# Nanobody mutations against Paenibacillus UPF0342 protein ERIC2_c34560

Target, UPF0342 protein ERIC2_c34560: MNVHDKAHELARAIQESQEFREYKRCKEETDADPDTKRMLSDFRQRQFELQTKMFSGEEMNQEEADKIEKLYEVLNMNPAISRYFAAEQGFTVLMDDIQRITFGPVEELIRDSKAADEQ

Starting nanobody, numbered sequentially along the chain: EVQLVESGGGLVQPGGSLRLSCAASGFFSFFFSNIGWVRRAPGKGEELVAYLLPMEGYTDYADSVKGRFTISADISKNTAYLQMNSLRVEDTAVYYCAKSENSLSSRLVHWGQGTLVTVSS

Predicted starting complex, target first:
Amino acid sequence: MNVHDKAHELARAIQESQEFREYKRCKEETDADPDTKRMLSDFRQRQFELQTKMFSGEEMNQEEADKIEKLYEVLNMNPAISRYFAAEQGFTVLMDDIQRITFGPVEELIRDSKAADEQ
Amino acid sequence: EVQLVESGGGLVQPGGSLRLSCAASGFFSFFFSNIGWVRRAPGKGEELVAYLLPMEGYTDYADSVKGRFTISADISKNTAYLQMNSLRVEDTAVYYCAKSENSLSSRLVHWGQGTLVTVSS
């Protein structure tokens, strides 16, 4: 048994996971619906515009921050978009957990070495 | 923790091209986030010149570079790119790669150290 065989088994487990299947399903649904796709694109354009204002030296006032929050709330009233956002978050959490598990031994090694140096 | 390292800057003549690269630690960093290229030119503030959300294939550009610059990413290499064509003297700046925490936040919070692009004859 070797590390590469286990990595391939992990990839298959990810593909079969509820998180990946739900993300894939929701992404395909939103991509297939022109109205939903347009609503998402409009939200992303607003995010870009806000960031552009912040970098041009303009201060982001509370009113502008409130507008983005309101747009996000409106998008979540759309059941397909709401499911897509939730699925995205669930899949992101899964992948963050996998990263934490796989890099944990290296992080411990570095932490133990640092602790020994401080003695 | 995400670390971003830019490369590919240098000296180029007006009308020339450069491709900037941004490598991130961790192979999931760019897929789940918004990616931006920000430049700081002498005498000017910071400018977000290019923006990408890989999950949705969304891109946008500042008017000053639209049609000349192209942002892209290779998710498997955890690397983002900025292809800069038809370069002008006013494109001279330090270029920073930046990313958000996740796809729902547009706030660019992780930054590289920057790479210098000088456009001069």

All structures and mutational effects described here were computed, and none was measured experimentally.

## Trial 1: Y58->V

With Y58->V applied, predicted binding was sharply reduced. In the binder's CDR2, Y58 had rested against target R44 and Q45 and hydrogen-bonded to the Q45 backbone. Valine has neither the reach nor the hydroxyl, which may explain why the variant could not be placed reliably. The starting design remained the current lead.

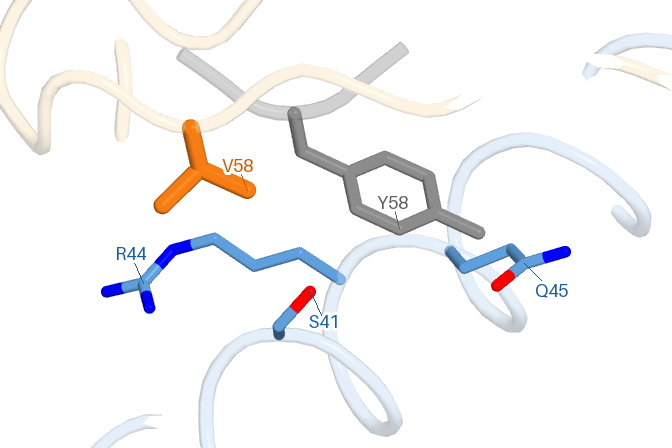
Y58->V near target S41, R44 and Q45, with the old side chain gray, the new one orange and target residues blue. Each close-up shows one of several predicted models, with close polar atoms joined by dashes; the text follows the consensus of the predictions, so the two can differ.

## Trial 2: E56->D + S106->R

When the binder carried E56->D + S106->R, its computed affinity held roughly steady. The shorter D56 kept the salt bridge to target R44 but lost the hydrogen bond to target Y84. R106 traded packing against target Q47 for target I68 and Y72, plus a salt bridge to E69. Gains and losses may have cancelled, and the pair was not kept.

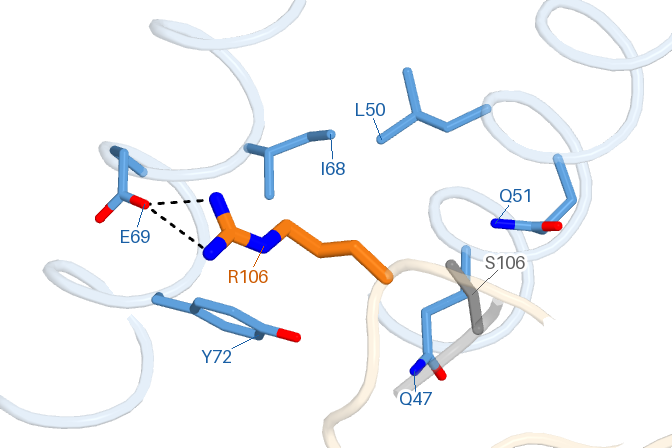
S106->R with target Q47, L50, Q51, I68, E69 and Y72.

## Trial 3: Y58->D + S103->F

Modelled binding went down steeply with Y58->D + S103->F. In CDR3, S103 had hydrogen-bonded to target E88 and, through its backbone, to target R44. Phenylalanine could crowd that polar site, but the Y58 ring was removed too, and no trustworthy complex emerged to separate the effects.

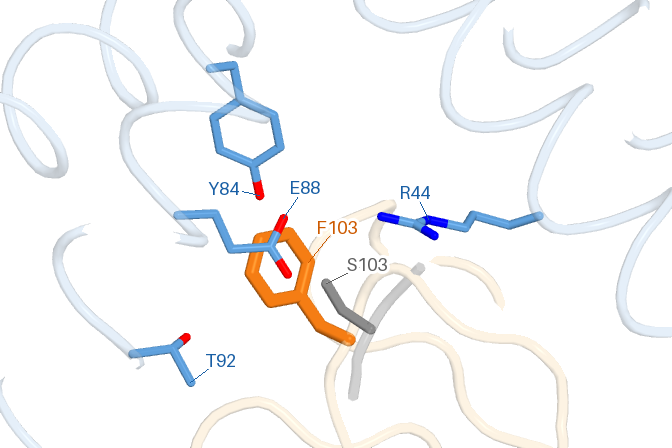
S103->F laid onto the earlier design's pose, with target R44, Y84, E88 and T92.

## Trial 4: L53->Q

The model suggested that L53->Q hindered recognition of the target. Binder L53 had leaned on target R44, whereas glutamine only grazed R44 and Q47, and binder F28 lost its contact with target M95. A polar amide may have paid for shedding water without finding a good partner.

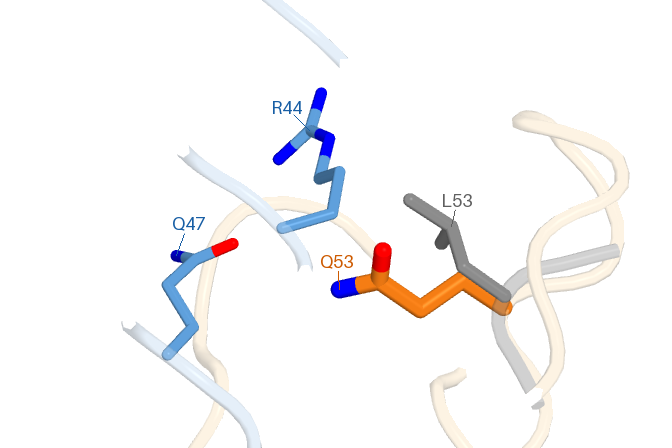
L53->Q beside target R44 and Q47.

## Trial 5: Y58->S + S103->M

With Y58->S + S103->M in place, binding was predicted to be much weaker, and the binding mode became uncertain. Serine was probably too short to cover target R44 and Q45, while methionine had no hydroxyl to offer target E88. Either loss could have been responsible.

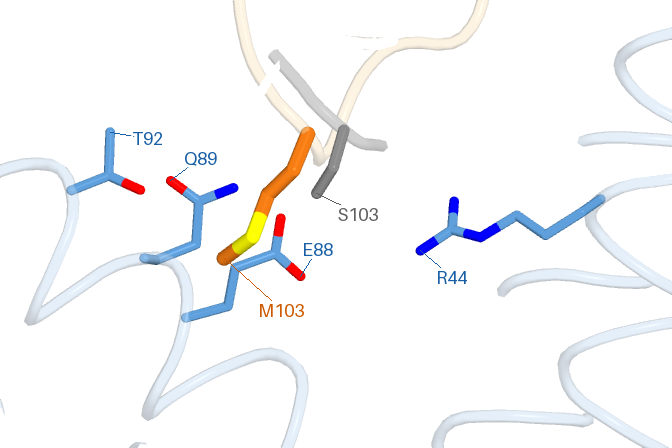
S103->M superposed on the earlier design's pose, with target R44, E88, Q89 and T92.

## Trial 6: L53->G

With the binder carrying L53->G, expected affinity stayed about level. Glycine made no stable target contact, and the surrounding packing shifted. Binder F32 left target M95 for Y23 and E88, which binder M55 released, and binder Y51 reached target Q47. The leucine thus looked dispensable, suggesting that glutamine had brought a penalty of its own. The current lead kept L53.

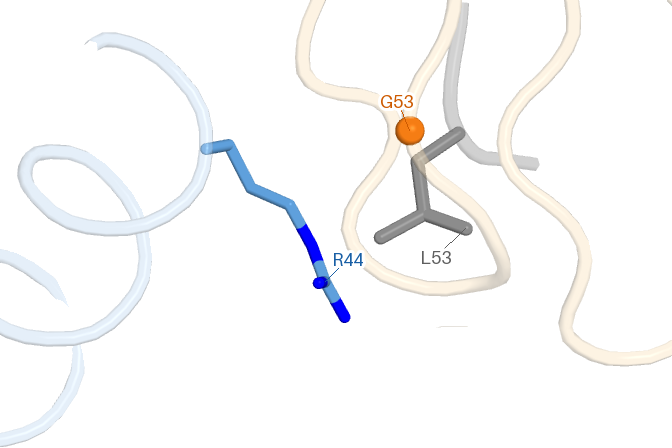
L53->G next to target R44.

## Trial 7: E56->Y + L104->Q

Computed binding dropped heavily with E56->Y + L104->Q, leaving no dependable pose. Tyrosine could not reproduce the salt bridge from binder E56 to target R44. Glutamine, meanwhile, put a polar group where binder L104 had lain against target Y72 and Q89. Both were plausible costs.

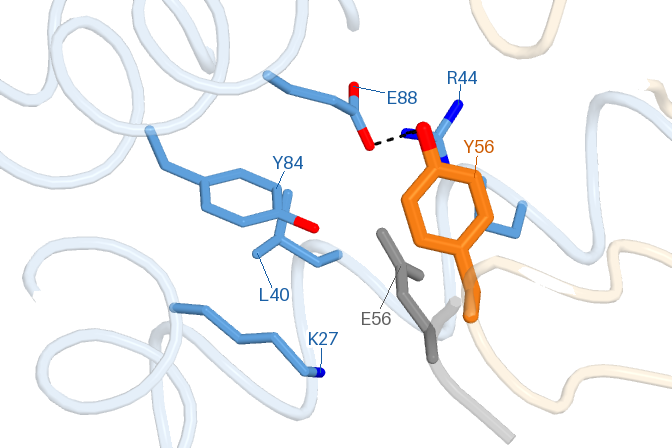
E56->Y among target K27, L40, R44, Y84 and E88.

## Trial 8: F28->T + L52->I

The calculations indicated that F28->T + L52->I enhanced recognition. In CDR1, F28 had touched target M95, whereas T28 merely brushed target Q99. Binder residue 52 had no persistent target contact before or after. Binder F32 moved from target M95 to Y23, and packing lapsed between binder M55 and target E88 and between binder E56 and target R44. These contacts did not explain the gain, and neither mutation could be credited alone. The pair entered the current lead.

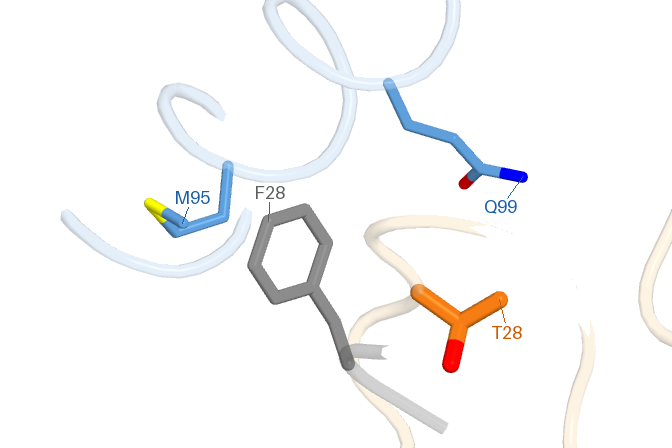
F28->T with target M95 and Q99.

## Trial 9: R107->K + L108->N

With R107->K + L108->N applied, modelled binding was greatly reduced. Both original residues had made backbone hydrogen bonds to target Q51, with R107 lying against target M54 and L108 against target Q51 and F55. Asparagine probably suited that largely hydrophobic patch poorly, although lysine may have contributed and the variant's placement was unresolved.

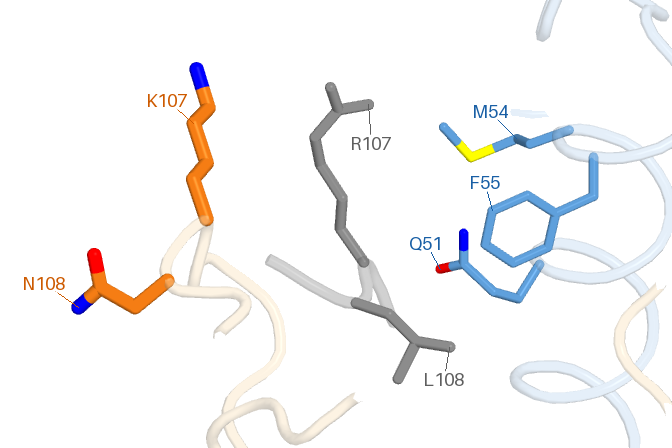
R107->K + L108->N laid onto the earlier design's pose, with target Q51, M54 and F55.

## Trial 10: Y51->I + E56->A

When the binder carried Y51->I + E56->A, its predicted affinity fell far below the current lead's. Isoleucine removed the ring that had met target F48. Alanine removed a charge lying close to the similarly charged target E88, but also the carboxylate that had engaged target R44 and Y84. No convincing complex formed, so any relief of repulsion was apparently outweighed.

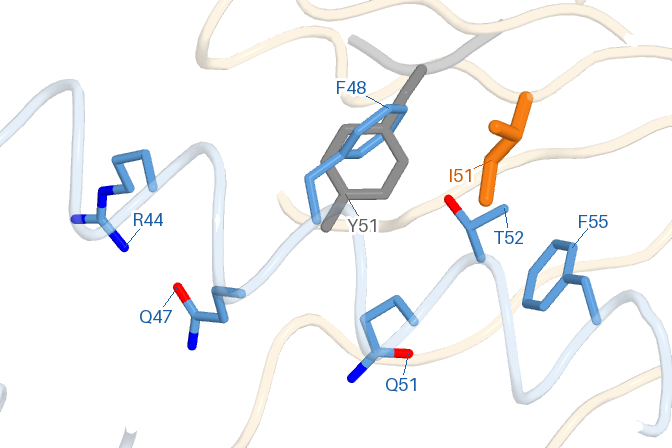
Y51->I with target R44, Q47, F48, Q51, T52 and F55.

## Trial 11: S106->T

Predicted binding went up with S106->T. Threonine preserved serine's contact with target Q47 and also reached target L50, presumably because its extra methyl suited that hydrophobic side chain. The gain came despite the loss of a backbone hydrogen bond from binder R107 to target Q51, and T106 joined the current lead.

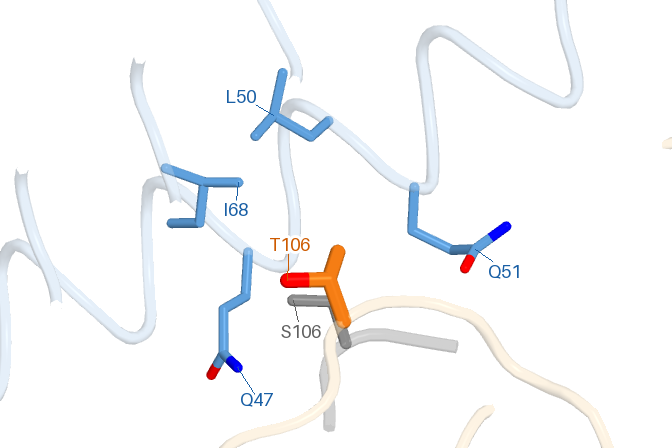
S106->T near target Q47, L50, Q51 and I68.

## Trial 12: L53->F + S105->Y

The model suggested that L53->F + S105->Y had little effect on recognition. F53 sat against target R44 as leucine had, and Y105, like serine, only skimmed target Q47, so the rings seemed to add little. Binder L104 gained target F43, while the backbone of binder T28 lost a hydrogen bond to target Q99. Neither mutation was retained.

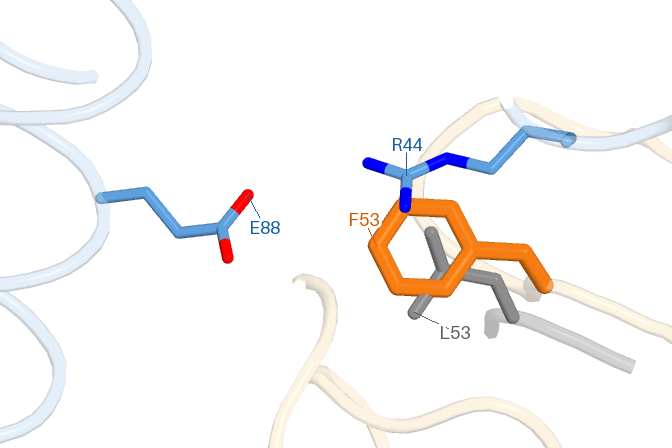
L53->F beside target R44 and E88.

## Trial 13: L104->H

With L104->H applied, computed binding was essentially maintained. Leucine had contacted target Y72 and F85, with a backbone hydrogen bond to target Q47. Histidine instead met target F43 and Y72 and hydrogen-bonded to the latter, apparently an even exchange among these aromatic residues. The current lead was unchanged.

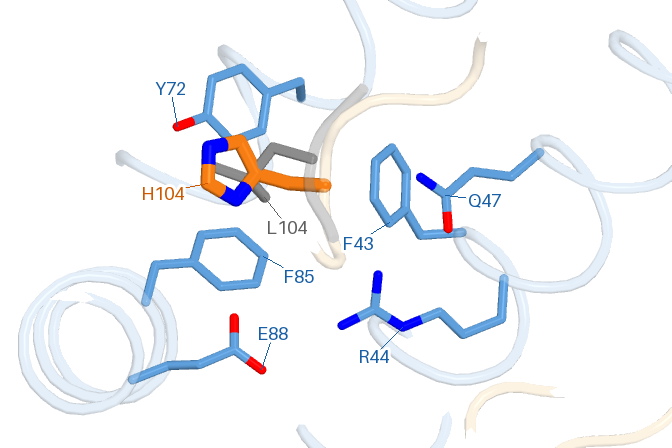
L104->H among target F43, R44, Q47, Y72, F85 and E88.

## Trial 14: S103->Q

Once the binder carried S103->Q, its expected affinity fell sharply. Glutamine still touched target E88 but lost serine's hydrogen bond to it, along with the backbone bonds to target R44 and Q47. Farther away, binder T28 lost its bonds to target D96 and Q99. A longer side chain probably kept CDR3 from seating closely, which would also fit the earlier pairs containing F103 and M103.

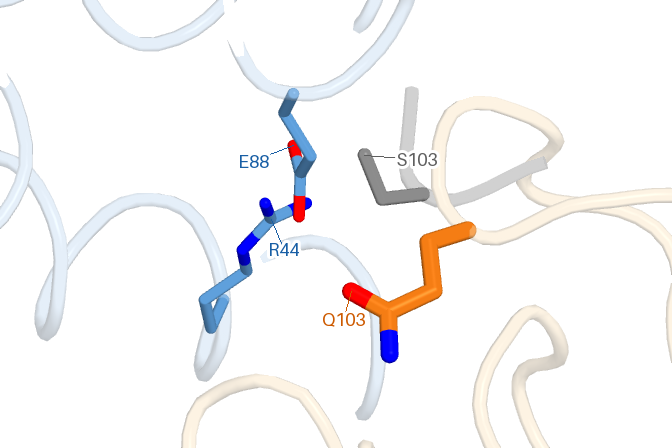
S103->Q with target R44 and E88.

## Trial 15: M55->S + L104->V

Modelled binding rose with M55->S + L104->V. S55 gave up methionine's contact with target Y23 but kept the backbone hydrogen bond to target K27. V104 still met target Y72 and F85, though without the backbone bond to Q47. CDR1 exchanged its backbone bonds to target Q99 for packing, binder F27 against target F91 and M95 and binder T28 against target T92. Smaller side chains may have allowed this reseating, though their separate contributions were unknown. Both passed into the current lead.

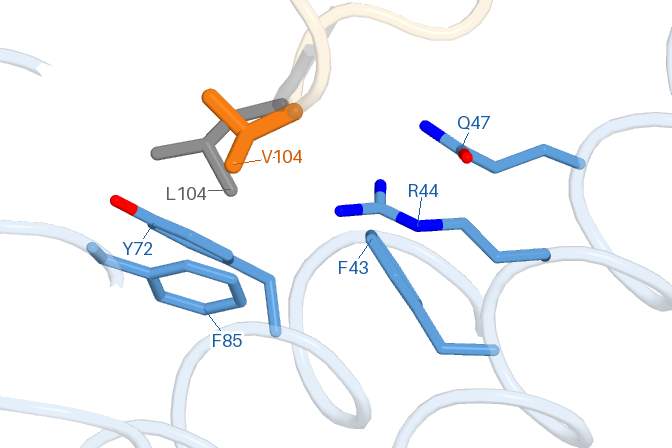
L104->V near target F43, R44, Q47, Y72 and F85.

## Trial 16: S55->Y

The calculations suggested that S55->Y severely hindered recognition, and they gave no reliable placement. Serine and flexible methionine had both allowed the backbone hydrogen bond to target K27. A rigid ring may not have fitted near target Y23, R44 and E88. S55 stayed.

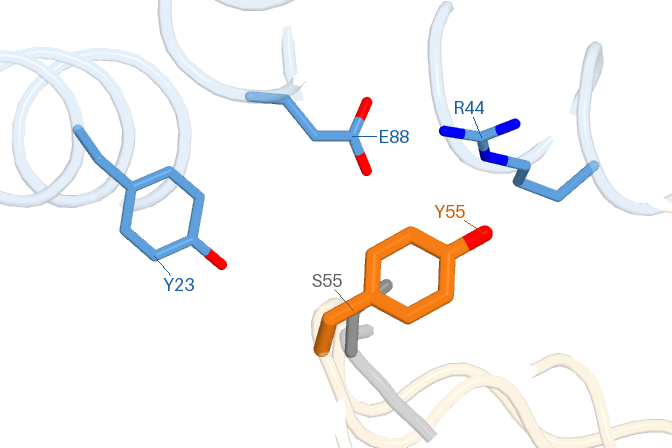
S55->Y with target Y23, R44 and E88.

## F28->T + L52->I + M55->S + L104->V + S106->T together

The best design combined these mutations and ranked far above the start in predicted binding, with a confidently modelled interface.

Its sequence: EVQLVESGGGLVQPGGSLRLSCAASGFTSFFFSNIGWVRRAPGKGEELVAYILPSEGYTDYADSVKGRFTISADISKNTAYLQMNSLRVEDTAVYYCAKSENSVSTRLVHWGQGTLVTVSS

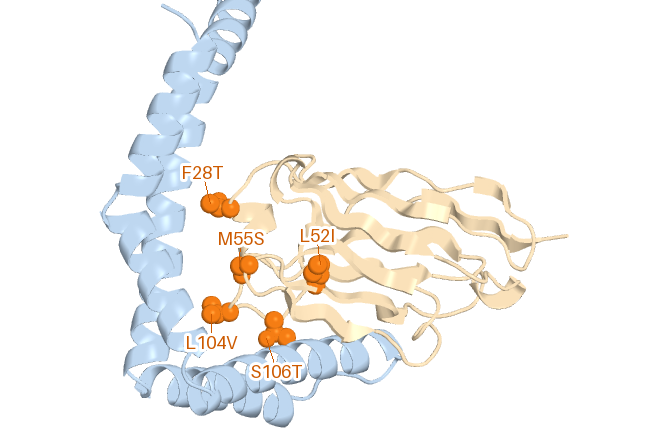
The whole final complex, with the target pale blue, the binder pale orange and side chains differing from the start as orange spheres.

## What this target wants from a binder

The predictions favored a close polar fit around R44 and E88 on the target's helices. Binder position 103 did best with a small hydrogen-bonding serine, and position 58 with a tyrosine lying along target R44 and Q45. An acid at binder position 56 paired with target R44, although it was only ever varied alongside another mutation.

Hydrophobic packing surrounded this centre. Binder F27, F31 and F32 covered target Y23, F91 and M95, while binder L48 and Y51 met target F48. The binder's V38, E46, L48 and W111 gathered around target F55, and its R107 and L108 lay on target M54 and Q51. Many of these positions were never varied.

Elsewhere the predictions favored compact binder residues: threonine at 106 against target L50, serine at 55 together with valine at 104, and threonine at 28 together with isoleucine at 52. They argued against enlarging binder S103, removing the Y58 ring, or placing tyrosine at 55 or glutamine at the otherwise tolerant 53. On the evidence of paired mutations only, they also favored leaving binder Y51, R107, L108 and the negative charge at 56 in place.